A binder for this site on phospholipase C gamma 2 had to cover a patch of aliphatic and aromatic side chains, spread over strands and helices, while accommodating the acidic and basic residues around it. Burying nonpolar surface is generally favorable, but stripping water from a neighboring charge is costly unless the binder offers it a partner.

Target sequence: MSTTVNVDSLAEYEKSQIKRALELGTVMTVFSFRKSTPERRTVQVIMETRQVAWSKTADKIEGFLDIMEIKEIRPGKNSKDFERAKAVRQKEDCCFTILYGTQFVLSTLSLAVG

Starting minibinder, 89 residues: SEEEFDYEEFFDLLEAQVDEWERRVRGSSSAARAAARIARFLVRLIRAIFREYPEERRREGGEDEDEERLRRVWREYFRFLRRRRRRRR

Computed backbone of the complex, before any changes:
């Protein structure tokens, strides 16, 4: 019996593929206004602790953010992290910034895919 | 009441923003398309977690001062976004 793909089935497949990729980790370029050069990091979502984590190697996590503390996901190169000269060549449509933290201390994680 | 203000309408606007981004990059590189898809997943994930949060707060009778501040910040940000949309021609 063949079934036609519907919107719900396609959405669930797409969700499963993105979920798998983020759980395994996706290598991205991290830009920081505090560092002179952008760095490659594995970015992953840890569902058990509700965190986004980034690491240089699979067994050494360098930083985390709490998903509940995310305040904005900003498309493009719209953060201070992208103002250094090495960010000039990075295409804007591959970039986004996660703004996170408390009302007293806000931080950014600025990323480029690819 | 202001029940629509803070979460469902705010997340509708965020999802619309990411949907527009995905549309713009449809003919672009695989990296650009992946970036938009990742952002979309994160917005939907945050929204799902936020929907659970009012339920858990009610169940626990818990501390919600930081939550109330967060709701207030997002309500103000949402009002700013609505005013900006209305002023676009």
């Amino acid at each position: 019996m063949s079934t036609t793909v519907n919107v719900d089935s396609l959405a669930e497949y797409e969700k499963s593929q993105i979920k798998r990729a983020l759980e395994l980790g996706t290598v991205m370029t991290v830009f920081s206004f505090r560092k002179s050069t952008p760095e490659r990091r594995t970015v992953q979502v840890i569902m058990e602790t509700r965190q986004v984590a980034w690491s240089k190697t699979a067994d050494k996590i360098e930083g985390f953010l709490d998903i509940m503390e995310i305040k904005e996901i900003r498309p493009g190169k719209n953060s201070k992290d992208f103002e250094r000269a090495k960010a000039v060549r990075q295409k804007e449509d591959c970039c986004f910034t996660i703004l996170y933290g408390t009302q007293f201390v806000l931080s950014t994680l600025s990323l480029a895919v690819g | 009441s202001e029940e629509e203000f803070d979460y469902e309408e705010f997340f509708d606007l965020l999802e619309a923003q990411v949907d527009e981004w995905e549309r713009r990059v449809r003919g672009s590189s695989s990296a650009a398309r992946a970036a938009a898809r990742i952002a979309r997943f994160l917005v939907r994930l945050i929204r799902a977690i936020f929907r659970e949060y009012p339920e858990e707060r009610r169940r626990e009778g818990g501390e919600d001062e930081d939550e109330e501040r967060l709701r207030r910040v997002w309500r103000e940000y949402f009002r700013f976004l609505r005013r900006r949309r209305r002023r676009r021609r």

Nothing was measured in the laboratory; every structure and every effect was a computational prediction.

In the starting model, binder helix 2 lay across the patch. Its I38, F41, L42, L45, I46 and I49 met target residues that included I18, L22, M28, M47, I67, I70, I73 and F96, while its R37 and E52 formed salt bridges with target E14 and R50. Binder helix 1 placed W21 against target P75, C95 and F96, and helix 4 placed W74 against target K71. Each trial altered the best design so far, called the reference, and was compared with it.

Trial 1 set V73R and R79E against the starting design, and the advantage in predicted binding went to the variant. Both positions lay in binder helix 4, and neither held a steady contact with the target before or after. Replacing a valine with a charged residue and reversing a nearby charge may have suited the helix itself, but the contacts did not explain the gain. Both substitutions were carried forward.

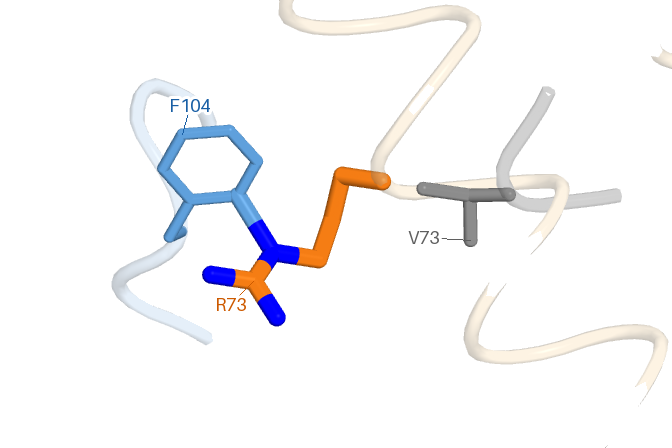
Binder substitution V73R near target F104, with the old side chain in gray, the new one in orange and the target in blue. Throughout, dashed lines are the polar contacts of just the one model drawn; the text follows the consensus of the predictions, so the two can differ.

In trial 2, the R37W variant lost predicted affinity. In the reference, R37 of binder helix 2 rested on target I18. The tryptophan reached target K15 and K19 as well, and binder R33 gained a salt bridge with target E14, but binder F41 and I49 lost their contacts with target I18 and I67, respectively. The bulky ring may have won its new contacts at the expense of packing further along the helix. R37 was retained.

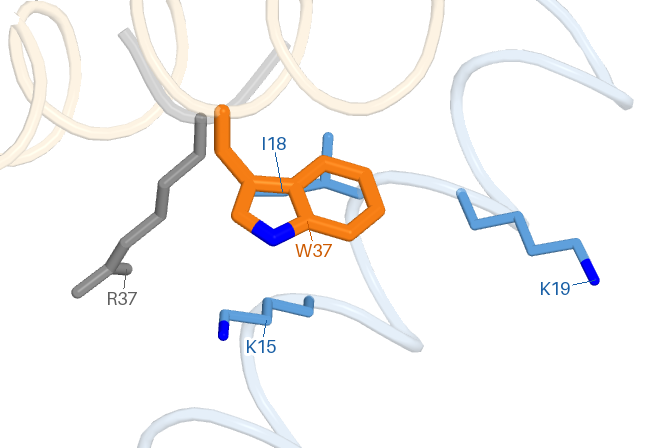
Binder substitution R37W with target K15, I18 and K19.

Trial 3 combined I38R and Y53Q and gave a large loss of predicted affinity. I38, in binder helix 2, had sat among target I18, L22 and F96, and the loop residue Y53 had leaned on target M68. The variant could not be placed reliably on the target and was discarded. A charged guanidinium group in such nonpolar surroundings was the likelier cause, although the two substitutions were not tested apart.

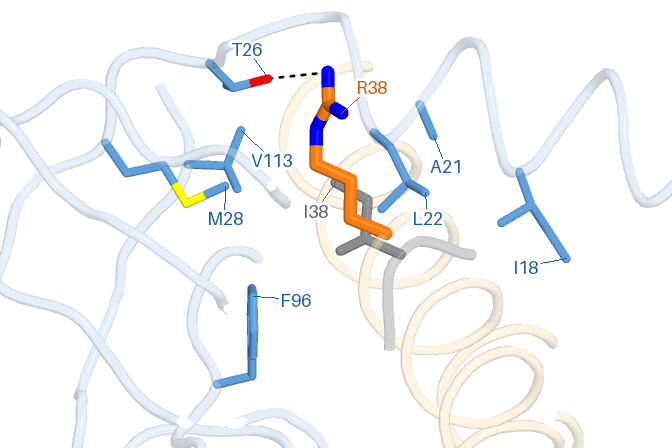
Binder substitution I38R among target residues including I18, L22, M28 and F96.

Trial 4 compared V25H plus R37I with the reference, and predicted binding favored the reference. In binder helix 1, histidine touched target D93 as valine had. In helix 2, I37 added target E14 and K15 to the existing contact with I18, while binder F41 again lost I18. Both variants with a hydrophobic residue at position 37 thus fared worse, suggesting that a flexible, polar side chain suited this charged edge, though V25H may have contributed here.

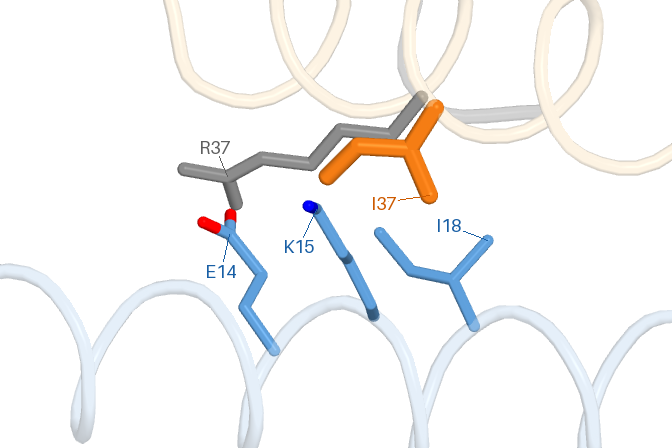
Binder substitution R37I with target E14, K15 and I18.

In trial 5, the variant carrying A35K and I49V lost much of its predicted affinity. Both sites lay in binder helix 2, where A35 had fitted against target C94 and V113, and I49 against target R50, I67 and M68. No dependable binding arrangement emerged. Lysine was probably too long for a space occupied by a methyl group, but the shorter reach of valine at position 49 could also have mattered.

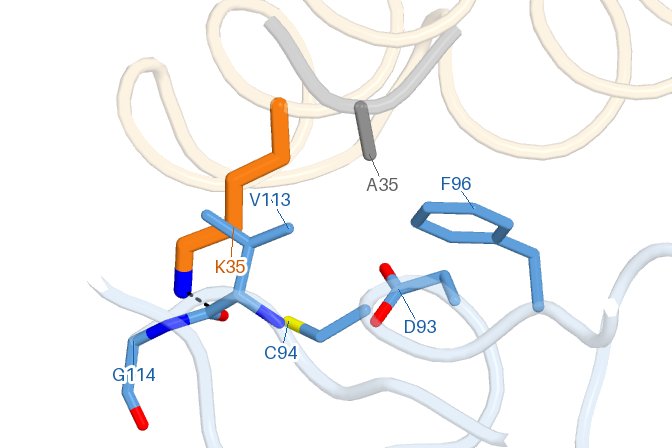
Binder substitution A35K with target D93, C94, F96, V113 and G114.

Trial 6 introduced F80Y and left predicted affinity about level. Neither ring at this position in binder helix 4 made a lasting contact with the target, so the added hydroxyl had no evident partner there. A new contact between binder W74 and target M68 brought no clear benefit, and the reference kept F80.

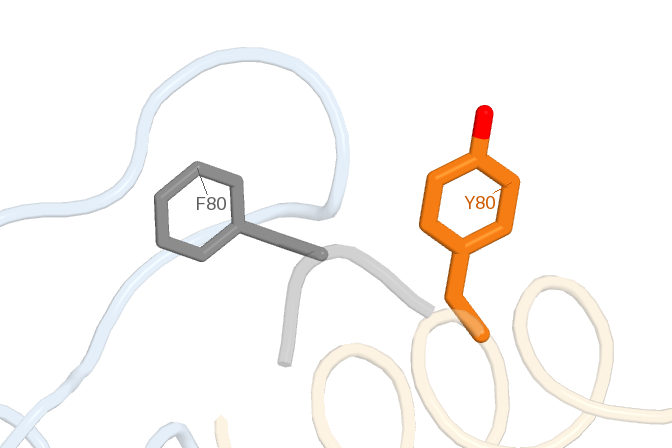
Binder substitution F80Y, with the old binder laid onto the new pose and no target residue close enough to draw.

Trial 7 set A32L and L42M against the reference, which held a large advantage in predicted binding. In binder helix 2, A32 had lain against target D93 and L42 against target I73. The variant had no well-defined position on the target. Leucine may have crowded the aspartate, or the more flexible methionine may have fitted the nonpolar patch less well; this pair could not distinguish the two.

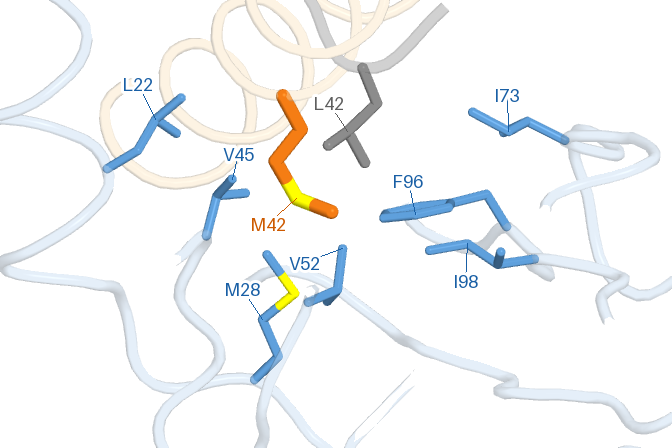
Binder substitution L42M among target residues including M28, I73, F96 and I98.

In trial 8, the V25I and F41E variant lost predicted affinity by a wide margin. I25 preserved the contact of binder helix 1 with target D93. In helix 2, F41 had covered target I18, K19 and L22, whereas glutamate touched K15 and I18, and binder I38 also lost L22. No salt bridge appeared despite the nearby lysines. The loss of nonpolar cover over target L22 was the most plausible explanation, although F41E was not isolated.

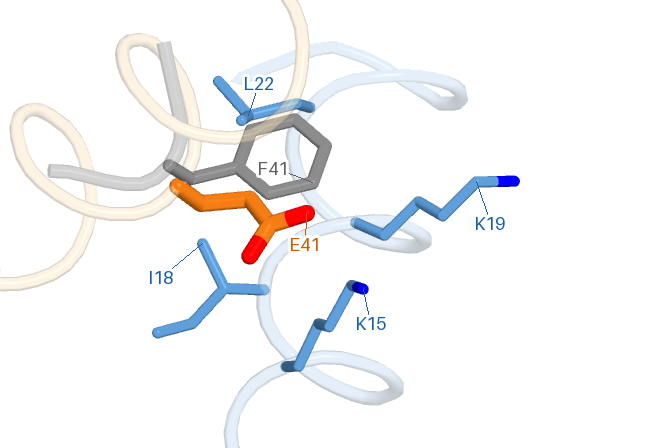
Binder substitution F41E with target K15, I18, K19 and L22.

Trial 9 tested L81F and yielded rough parity in predicted affinity. The leucine, in binder helix 4, had only grazed target E72, while phenylalanine lay against both K71 and E72. Extra contact between a ring and these flexible, charged side chains apparently counted for little, and the substitution was not adopted.

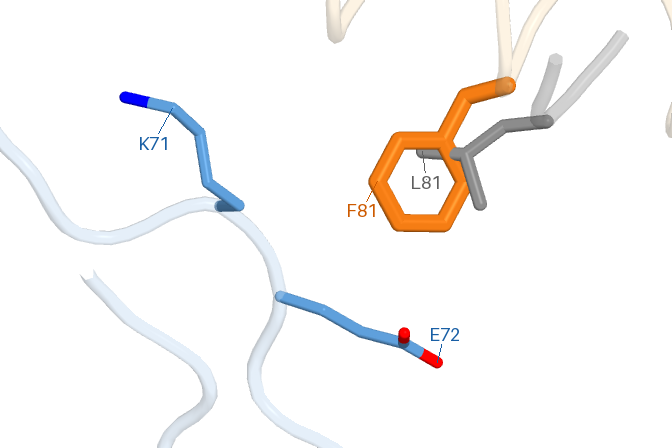
Binder substitution L81F with target K71 and E72, the old binder laid onto the new pose.

Trial 10 compared R73I plus W74E with the reference, and the predicted advantage lay with the reference. In binder helix 4, R73 had lacked a steady partner and W74 had just brushed target I70. The variant shifted on the target: I73 met F64 and D66 and formed a backbone hydrogen bond with Q51, while E74 made marginal contact with F64. Exchanging the charged and nonpolar character of adjacent positions may have encouraged a different, less favorable placement.

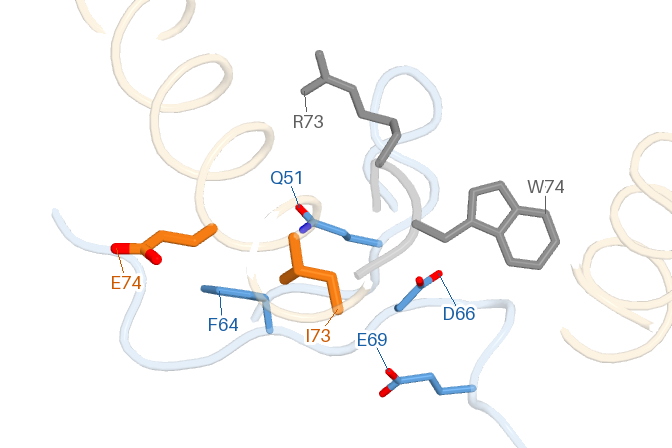
Binder substitutions R73I and W74E with target Q51, F64, D66 and E69, the old binder laid onto the new pose.

In trial 11, the A32H variant suffered a large drop in predicted affinity. Alanine at this site in binder helix 2 had touched target D93, and histidine touched K91 and C94 as well. The wider contact probably reflected crowding where the helix approached the target closely. This single substitution showed that position 32 was sensitive in its own right, consistent with the result for the pair containing A32L.

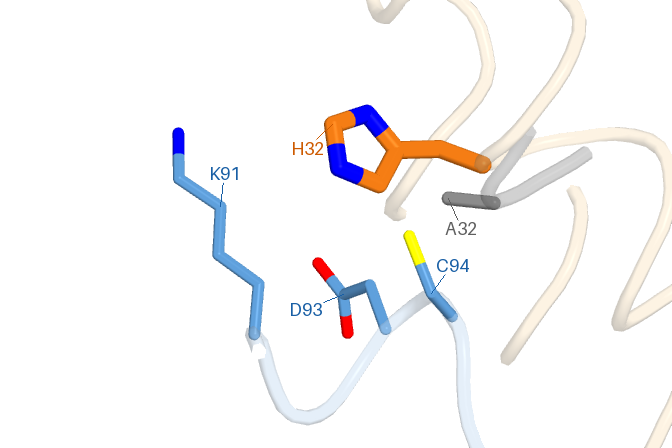
Binder substitution A32H with target K91, D93 and C94.

Trial 12 combined I49L and F50H and produced a gain in predicted affinity. In binder helix 2, leucine kept the isoleucine's contacts with target R50 and I67 and exchanged M68 for V5. Histidine lay against target M68 as phenylalanine had. Leucine generally favors helices more than isoleucine does, and histidine offers a flat ring that is more compatible with water, so either could have helped. Both entered the reference.

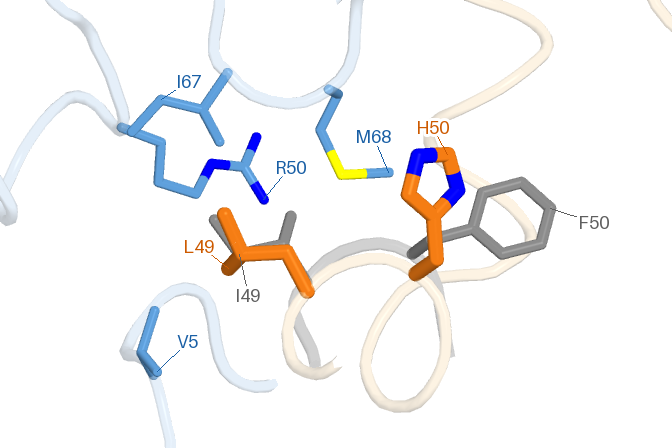
Binder substitutions I49L and F50H with target V5, R50, I67 and M68.

Trial 13 set A35I and D66N against the new reference, and predicted binding strongly favored the reference. A35 in binder helix 2 had contacted target C94 and V113, and D66 in helix 4 had contacted target Q103. No trustworthy complex was obtained. A charged and a nonpolar replacement for A35 had now both accompanied large losses, which pointed to size as the constraint, although each came with a second substitution.

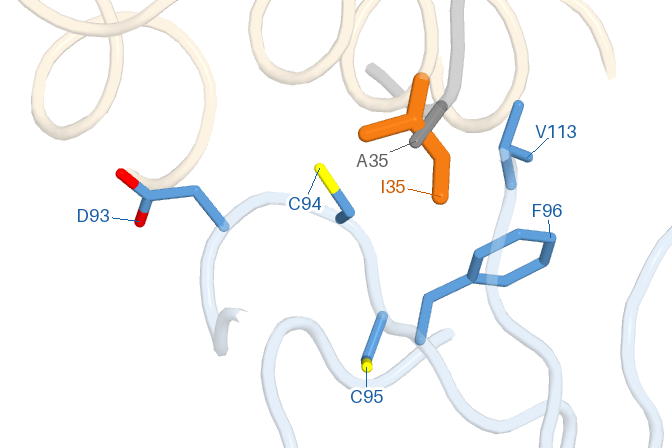
Binder substitution A35I with target D93, C94, C95, F96 and V113.

In trial 14, the E76D and F80Y variant roughly kept its predicted affinity. Neither position in binder helix 4 engaged the target consistently, before or after. Both changes were conservative, preserving a negative charge and an aromatic ring, which probably left the interface little to respond to. Neither was carried forward.

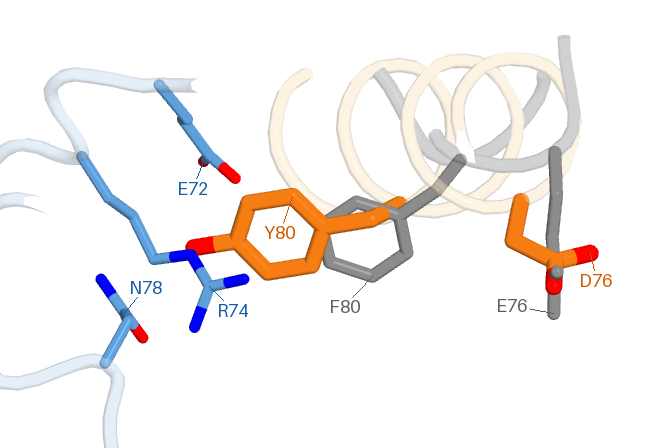
Binder substitutions F80Y and E76D with target E72, R74 and N78, the old binder laid onto the new pose.

Trial 15 introduced F10H and gave a gain in predicted affinity. Phenylalanine in binder helix 1 had scarcely reached target K71, whereas histidine formed a hydrogen bond with that residue's backbone. An imidazole has nitrogens that can pair with a peptide group, which a phenyl ring lacks, and the new bond was the likely source of the improvement. H10 became part of the reference.

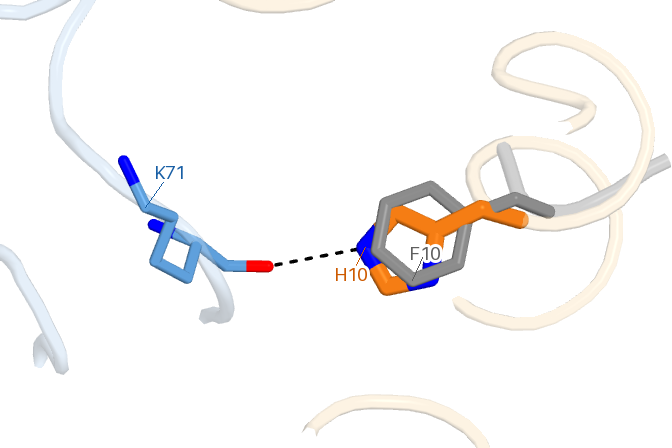
Binder substitution F10H with target K71.

Trial 16 compared E60G plus E76D with the reference, and predicted binding was effectively tied. E60, in binder helix 3, had formed a salt bridge with target K71 while lying near the like charge of target E69. Glycine removed both the attraction and the repulsion, which may have roughly cancelled. Position 76 in helix 4 still had no steady partner, and the reference stood.

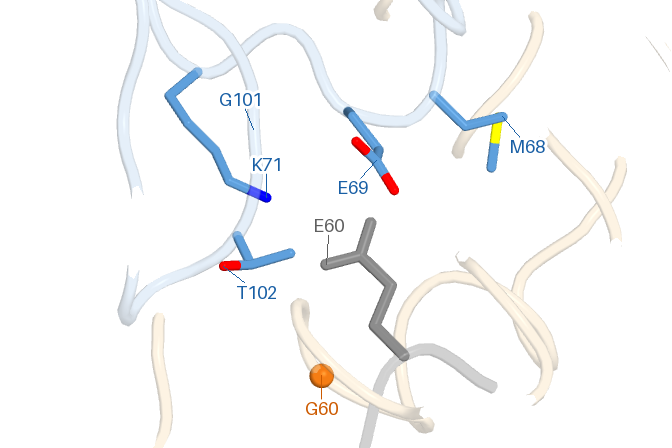
Binder substitution E60G with target M68, E69, K71, G101 and T102.

In trial 17, the F80Y variant of the updated reference held about the same predicted affinity. This time the tyrosine in binder helix 4 rested on target L106, where phenylalanine had made no steady contact. The added contact seemed too peripheral to matter, in keeping with the earlier neutral results at this position, and F80 remained.

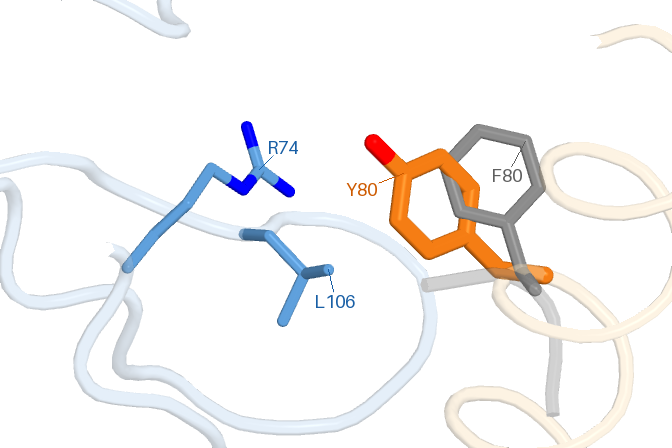
Binder substitution F80Y with target R74 and L106, the old binder laid onto the new pose.

Trial 18 paired R73L with F78Y and gave near parity in predicted affinity. In this reference, R73 of binder helix 4 lay against target Q103 and hydrogen-bonded to its backbone, and F78 touched target K71. The variant shifted and lost these contacts, along with that between binder Y77 and target K71. The contacts did not explain the tie, unless this part of helix 4 contributed little. Neither substitution was kept.

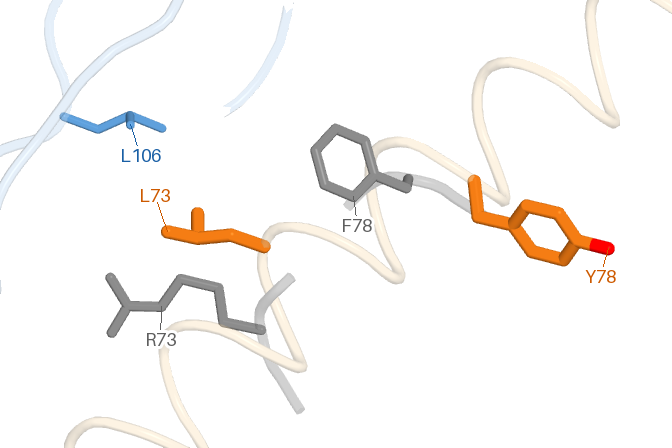
Binder substitutions R73L and F78Y with target L106, the old binder laid onto the new pose.

Trial 19 set E60Q and R69V against the reference, and neither design had a clear predicted advantage. Glutamine in binder helix 3 gave up both the salt bridge with target K71 and the unfavorable approach to target E69, as glycine had, again suggesting that the two offset each other. Valine in helix 4 lost only a glancing contact with target Q103. The reference was unchanged.

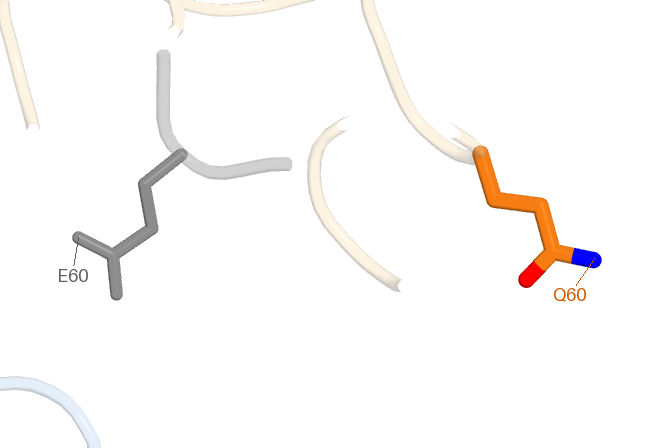
Binder substitution E60Q, with the old binder laid onto the new pose and no target residue close enough to draw.

The best design overall came from trial 15 and carried F10H, I49L, F50H, V73R and R79E. It was predicted to bind far better than the starting design, and its interface was modelled with confidence.

Final sequence: SEEEFDYEEHFDLLEAQVDEWERRVRGSSSAARAAARIARFLVRLIRALHREYPEERRREGGEDEDEERLRRRWREYFEFLRRRRRRRR

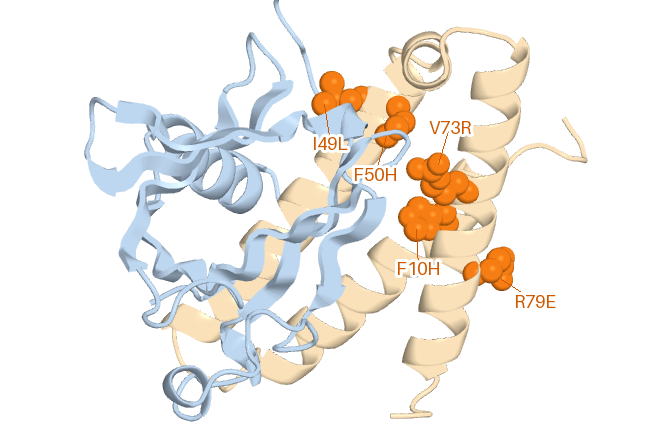
The whole final complex, with the target in pale blue, the binder in pale orange and the side chains that differ from the start as orange spheres.

Taken together, the predictions favored a binder that laid a nonpolar helical face across the patch. Binder I38 and F41 covered target I18, L22, M28 and F96, and binder L42, V43, L45, I46 and L49 continued that surface over target M47, I67, I70 and I73. Binder W21, which was never varied, flanked it at target P75, C95 and F96. Alanine was favored at binder positions 32 and 35, beside target D93, C94 and V113, with the more direct evidence at position 32. At the margins, the predictions preferred polar binder residues: arginine at 37, histidine at 10 to bond with the backbone of target K71, and histidine at 50 when paired with leucine at 49.

The predictions argued against enlarging either alanine, placing a charge at binder position 38 or 41, making position 37 hydrophobic, or combining R73I with W74E, although several of these lessons rested on paired substitutions. Binder positions 60, 76, 80 and 81 tolerated the changes tried without benefit. Additional contact alone was a poor guide, and the favored designs combined a close nonpolar fit along helix 2 with polar side chains at its edges.